The target is an archaeal inosine-5'-monophosphate dehydrogenase.

Target sequence: MSALVKDYMTRKIEVVAPDDSVLSAIELMVEHDQGSVIVIDENDKVIGIFTERDVLRHYLTNQSKFLHLKVSEVMSSPVHTVPETMKVSEALGIMNKKNVRRLPVVDNDGKMIGFVSWKELFTKVPKELL

Starting nanobody, numbered sequentially along the chain: DVQLQESGGGSVQAGGSLTLSCTASGLVSSIRTMGWYRQAPGKERELIATITSRGITAYKDSVQGRFIITRDNTGDNTKSTVTLQMNRLKPEDTAVYYCNTVSSGDYKKTWGQGTRVTVSS

Folding the sequences together gives this model.
Amino acid sequence: MSALVKDYMTRKIEVVAPDDSVLSAIELMVEHDQGSVIVIDENDKVIGIFTERDVLRHYLTNQSKFLHLKVSEVMSSPVHTVPETMKVSEALGIMNKKNVRRLPVVDNDGKMIGFVSWKELFTKVPKELL
Amino acid sequence: DVQLQESGGGSVQAGGSLTLSCTASGLVSSIRTMGWYRQAPGKERELIATITSRGITAYKDSVQGRFIITRDNTGDNTKSTVTLQMNRLKPEDTAVYYCNTVSSGDYKKTWGQGTRVTVSS
């Protein structure tokens, strides 16, 4: 049988709303030592990702205004999401193709319910199930 | 859950000062940032100031240098208070002011009733 995303995903998520400040997003990234944070709307839908690359891309043009901007103004979109029923092997393939280390996991209604990471899948999933 | 209570609004002439207060209660140990928003009639709610648990602040350009956000990082762990000192007020600052939080593990915003600030010319 195949290993599924739902069996290995992280259900405790650290996310921000689109109208949260860039300062709030960076604080979460620093606190959790994460290179990115997922942006979700009031309906729990994934609408973007804010990354270290976005900080580099946008800081110089905004300077003192940067930390006050809304995350939605500087985030990357769209974001590739996966269903919880996806095979881990397929999710790893998507991460490789998209050059991303994490994918948001959504339910049948498109609501974010967790995420999977390359590191967690590679270290926790038995090799014979990949 | 976090409950929010704003206070300190009122009417003032241009050039005056007001101090707003916001008390968060409930699960306050999870709060990472607190911020002030405002909404003028017919306009969208806008973020004007943010403060982190570390005391790092960010301001909207139009209030930078006039408004000071501070956060009580001491004392009672069942409540958290943020204050907005508003100086050199302008008629354009007239709005209902709301505070809000961003918490670890929970991103959904809880909005209070707000506190009205009216600045007359």

All structures and changes in binding described here are computed predictions, not measurements.

The first candidate carries R32K, V102K and K109N. The binder's Arg32, in CDR1, forms a salt bridge with target Glu31, while in CDR3 Val102 rests on target Ser24 and Lys109 pairs with target Asp20. Predicted affinity is essentially unchanged, so the starting design stays. Lys32 preserves its bridge, Lys102 gains one to target Asp20, and Asn109 only hydrogen-bonds to that aspartate. Moving the charge between positions may be an even trade.

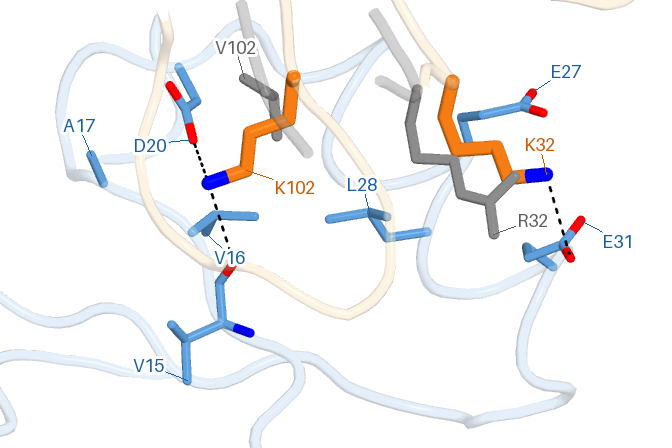
V102K and R32K near target Asp20 and Glu31, with old side chains gray, new ones orange and target residues blue. Throughout, dashed lines are the polar contacts of just the one model drawn; some don't hold up in repeat predictions, and the text doesn't count them.

Next come T33K, T52I and K109R. The binder's Thr33 hydrogen-bonds to target Ser24, Thr52 in CDR2 lies against target Leu23 and Glu27, and Lys109 bridges to target Asp20. This candidate ranks much lower, with no reliable binding pose. Larger side chains at 33 and 52 may crowd the target helix.

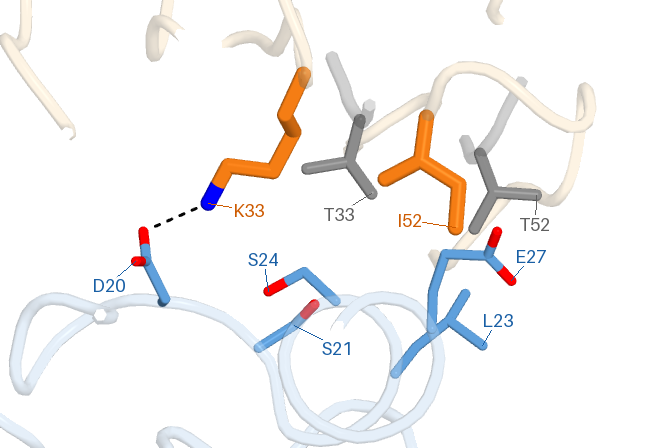
T33K and T52I beside target Leu23, Ser24 and Glu27.

R32N, Y59F and G105F alter the arginine paired with target Glu31, a tyrosine grazing target His68, and a glycine whose backbone bonds to target Glu14. The predicted effect is strongly negative, and the binder's placement becomes uncertain. Losing the charge or stiffening CDR3 could be responsible.

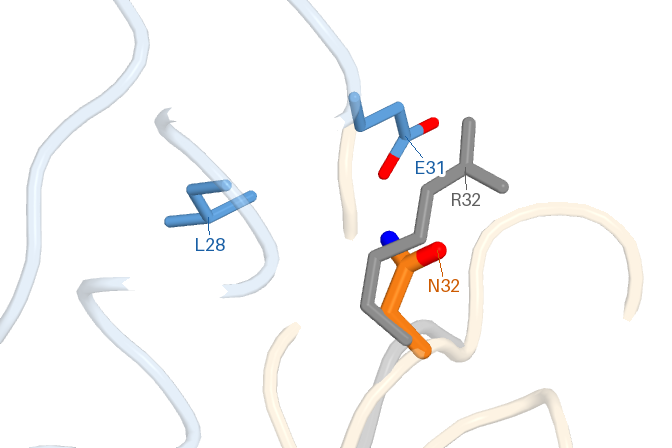
R32N overlaid on the earlier pose, near target Leu28 and Glu31.

Another candidate combines R54L, A58S and Y107M. The binder's Arg54 pairs with target Glu27, Ala58 sits against target Leu23, Leu67 and His68, and Tyr107 covers target Val15 and Ile40 while bonding to Asp44. It is predicted to bind far more weakly, without a dependable pose. Neither leucine nor methionine can reproduce the polar bonds, which may explain the loss.

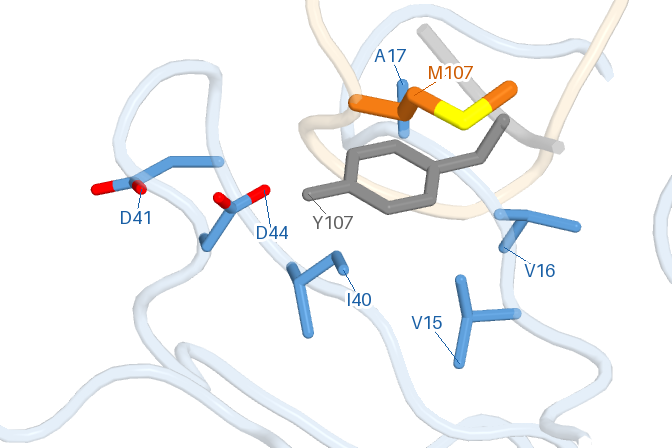
Y107M overlaid on the earlier pose, near target Val15, Ile40 and Asp44.

T52G, S53N and S104Y replace the threonine against target Leu23 and Glu27, a serine skimming Glu27, and a serine only brushing target Glu14, Glu31 and His32. The modelled interface improves, and all three edits are carried forward. The backbone of Asn53 now bonds to target Glu27, and Tyr104 lies against target Glu31. The binder's Arg32 turns toward target Asp20 and Ser24, while Thr33 loses its hydrogen bond. Glycine may let CDR2 settle as tyrosine fills unused space, though their contributions cannot be separated.

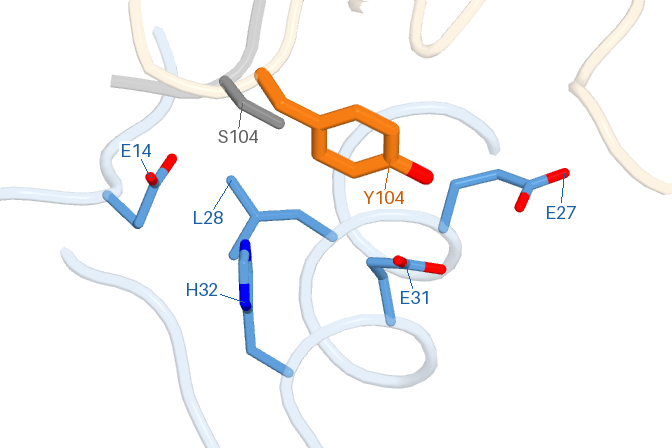
S104Y among target Glu27, Leu28, Glu31 and His32.

The best design so far then receives G52I, Y104S, Y107R and K109R. Its Gly52 hardly meets the target, Tyr104 rests on target Glu31, Tyr107 bonds to target Asp44, and Lys109 pairs with target Asp19 and Asp20. Predicted affinity is much lower. Both new arginines form salt bridges and Ile52 packs against target Leu23 and Glu27, but the ring at 104 is gone, as are the Asn53 backbone bond and Arg32's bridge to target Asp20. The added contacts apparently cannot make up for these losses.

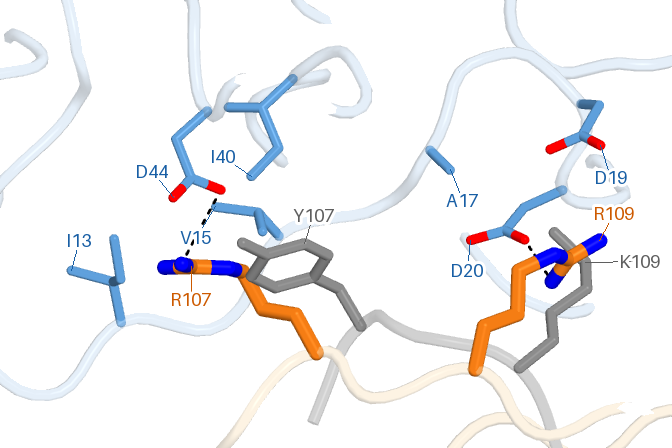
Y107R and K109R near target Asp19, Asp20 and Asp44.

G52I and Y104S recur with N53S and T57P, which change the residue bonded to target Glu27 and a threonine lightly touching target Leu23 and Leu67. The candidate ranks far lower, and its pose is unresolved. It undoes the earlier gains while adding a proline that may distort CDR2.

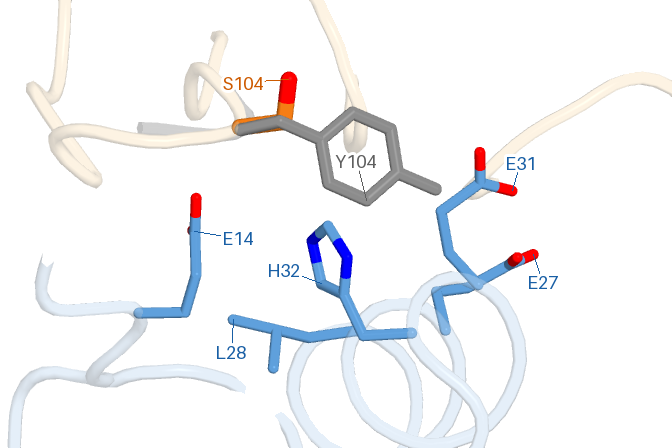
Y104S overlaid on the earlier pose, near target Glu31 and His32.

G52R, R54W and Y59Q all fall in CDR2. Gly52 and Tyr59 scarcely touch the target, whereas Arg54 now bridges to target Glu27 and Glu31 and leans on Val30. The modelled interface deteriorates sharply, leaving no trustworthy pose. Tryptophan cannot supply the charge, and arginine may be too large for position 52.

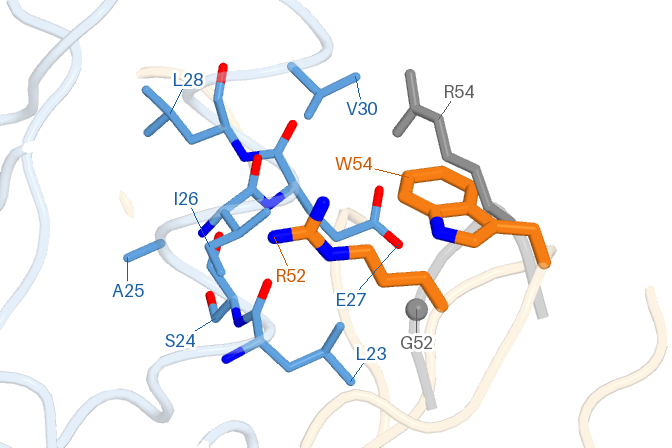
R54W and G52R overlaid on the earlier pose, near target Leu23, Glu27 and Val30.

With T33L, I56L, Y59P and Y104W, the edits reach binder residues touching target Ser24, Leu23, His68 (faintly) and Glu31, respectively. Binding is predicted to be much weaker. The leucines keep the old contacts and Trp104 spreads across target Leu28, Glu31 and His32, although the binder's Arg32 loses its bridge to target Asp20. The contacts hardly explain so large a drop; backbone strain from Pro59 is one possibility.

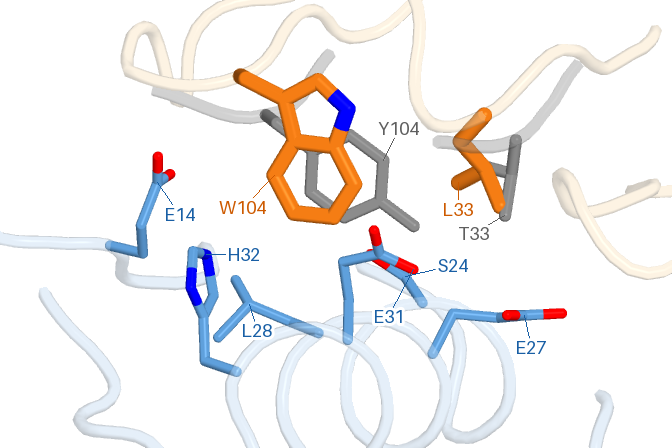
Y104W and T33L beside target Ser24, Leu28, Glu31 and His32.

The following candidate has R54P, V102L, Y107N and K109M. Val102 is only marginally in contact, but the binder's Arg54, Tyr107 and Lys109 all engage target carboxylates. The predicted effect is heavily negative, and no convincing pose emerges. Removing two positive charges facing an acidic surface is a plausible cause.

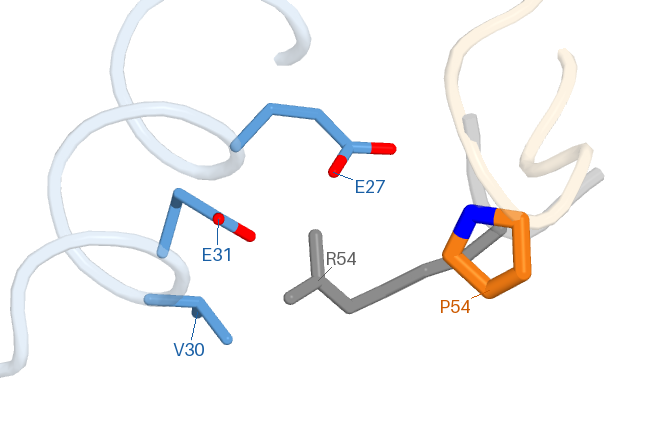
R54P overlaid on the earlier pose, near target Glu27, Val30 and Glu31.

R32K, G52K, N53S and Y107V change the arginine bonded to target Asp20 and Ser24, the two CDR2 residues beside target Glu27, and the ring over target Val15 and Ile40. This combination ranks much lower, with an uncertain pose. Lys32 was tolerated in the first candidate, so suspicion leans toward the other edits, although Arg32 has since changed partners.

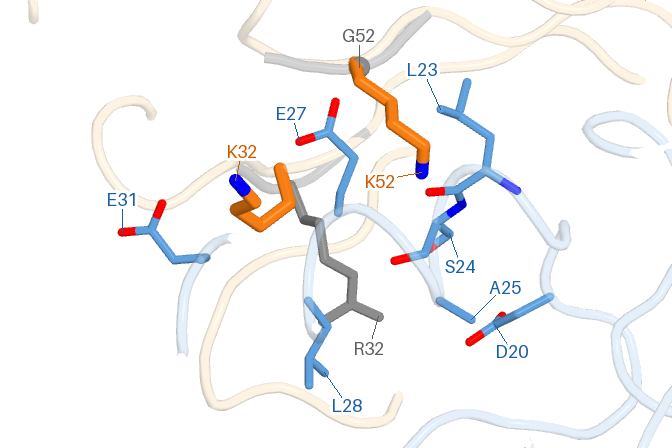
R32K and G52K overlaid on the earlier pose, near target Asp20, Ser24 and Glu27.

R32A, R54N, Y59R and Y107F replace two salt-bridging arginines, the tyrosine grazing target His68 and the tyrosine bonded to target Asp44. Predicted affinity falls steeply, and the binder cannot be placed reliably. Giving up several bonds to acidic residues together is probably costly.

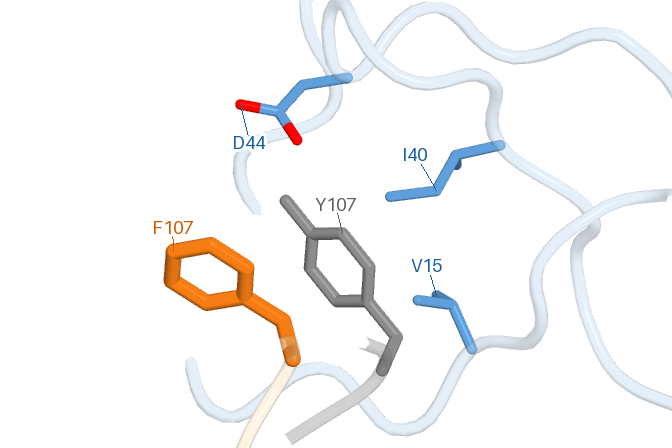
Y107F overlaid on the earlier pose, near target Val15, Ile40 and Asp44.

Next are T33P, T50D, V102A and D106R. The binder's Thr33 rests on target Ser24 and Thr50 on target Leu23; Val102 barely reaches the target, and Asp106 has no lasting contact. The candidate is predicted to bind more tightly and becomes the best design so far. Pro33 stays against target Ser24, and Asp50 hydrogen-bonds to target Ser21. The pose shifts: Arg32 releases target Asp20 and Ser24, the backbones of Ser103 and Tyr104 bond to that aspartate, and Tyr104 settles against target Val16, Ser24 and Leu28. Ala102 and Arg106 touch only lightly, so they may help indirectly, by making room and by easing charge repulsion.

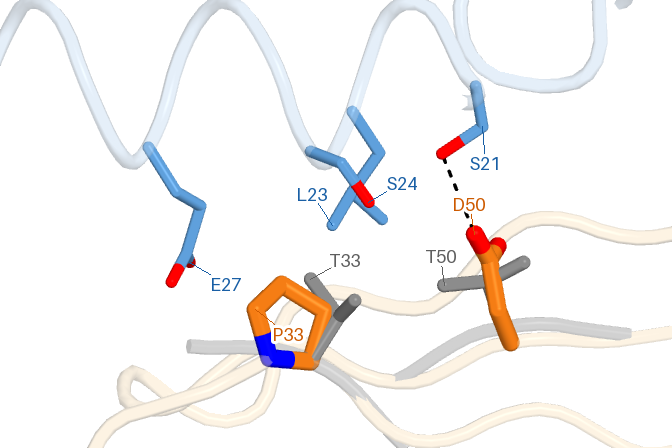
T33P and T50D near target Ser21, Leu23 and Ser24.

On this new background, D50T, G52I, T57P and Y104S replace the aspartate bonded to target Ser21, two lightly touching CDR2 residues and the newly seated tyrosine. The modelled interface deteriorates badly, with no credible pose. Serine cannot fill the ring's place, and threonine may not preserve the aspartate's bond, though the other edits could also contribute.

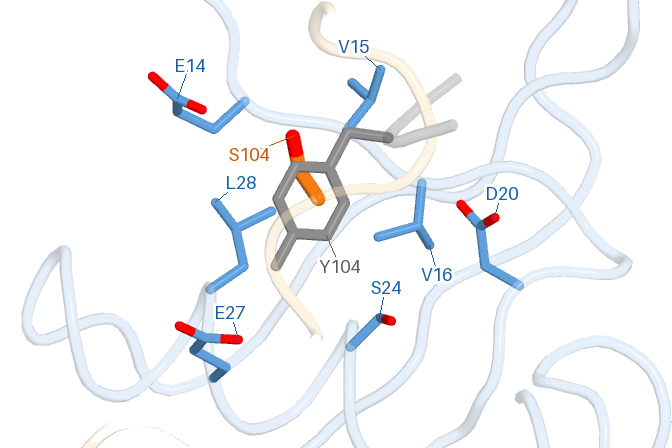
Y104S near target Val16, Asp20, Ser24 and Leu28.

R54K, I56T, Y59D and Y104F alter the binder's bridge to target Glu27, its packing on Leu23, its faint touch on His68, and the ring that also bonds to the backbone of target Ser24. The candidate ranks lower and is not kept. Thr56 still meets target Leu23 and Lys109 regains a bridge to target Asp20, but Lys54 loses its bridge and Phe104 merely brushes target Val15. Arginine's reach and tyrosine's hydroxyl may both matter.

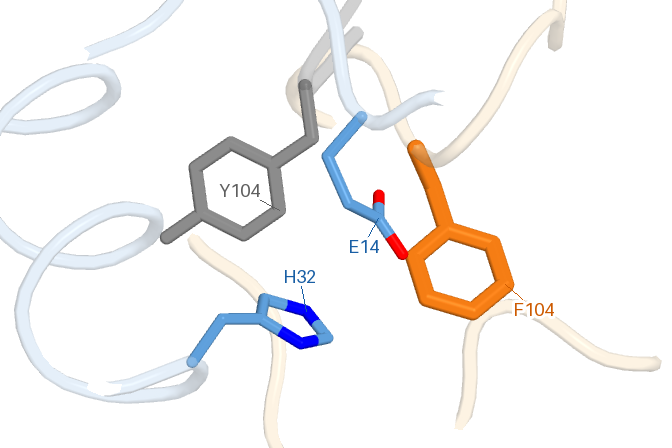
Y104F near target Glu14 and His32, with the previous binder overlaid on the new pose.

The best design overall carries T33P, T50D, T52G, S53N, V102A, S104Y and D106R. It ranks far above the start, and its interface is predicted with moderate confidence.

Final sequence: DVQLQESGGGSVQAGGSLTLSCTASGLVSSIRPMGWYRQAPGKERELIADIGNRGITAYKDSVQGRFIITRDNTGDNTKSTVTLQMNRLKPEDTAVYYCNTASYGRYKKTWGQGTRVTVSS

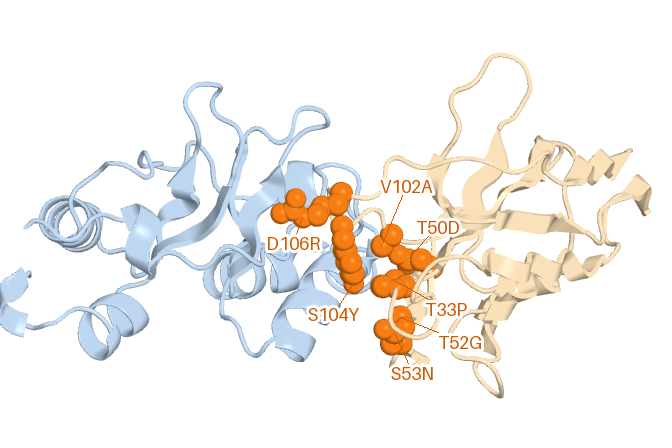
The final complex, with the target pale blue, the binder pale orange and side chains that differ from the start as orange spheres.

The predictions favor a binder that pairs polar groups with this target's acidic residues and covers the hydrophobic ones between them. In CDR3, that means tyrosine at 104 against target Val16, Ser24 and Leu28, with backbone bonds from 103 and 104 to target Asp20. In CDR2, it means aspartate at 50 for target Ser21, glycine at 52, and the Asn53 backbone and Arg54 side chain for target Glu27. Compact or nonpolar side chains suit 33, 56 and 58, facing target Ser24, Leu23 and Leu67, while framework Leu47, Lys60 and Asp61 hold target His68 and Lys65.

The predictions disfavor bulk at 52, prolines at 54, 57 or 59, and replacing Arg54 or Tyr104, even with close relatives. Candidates that replaced Tyr59 or Tyr107 also ranked lower, although neither is a main contact in the final model. Because edits always came in groups, each single-position preference remains an inference.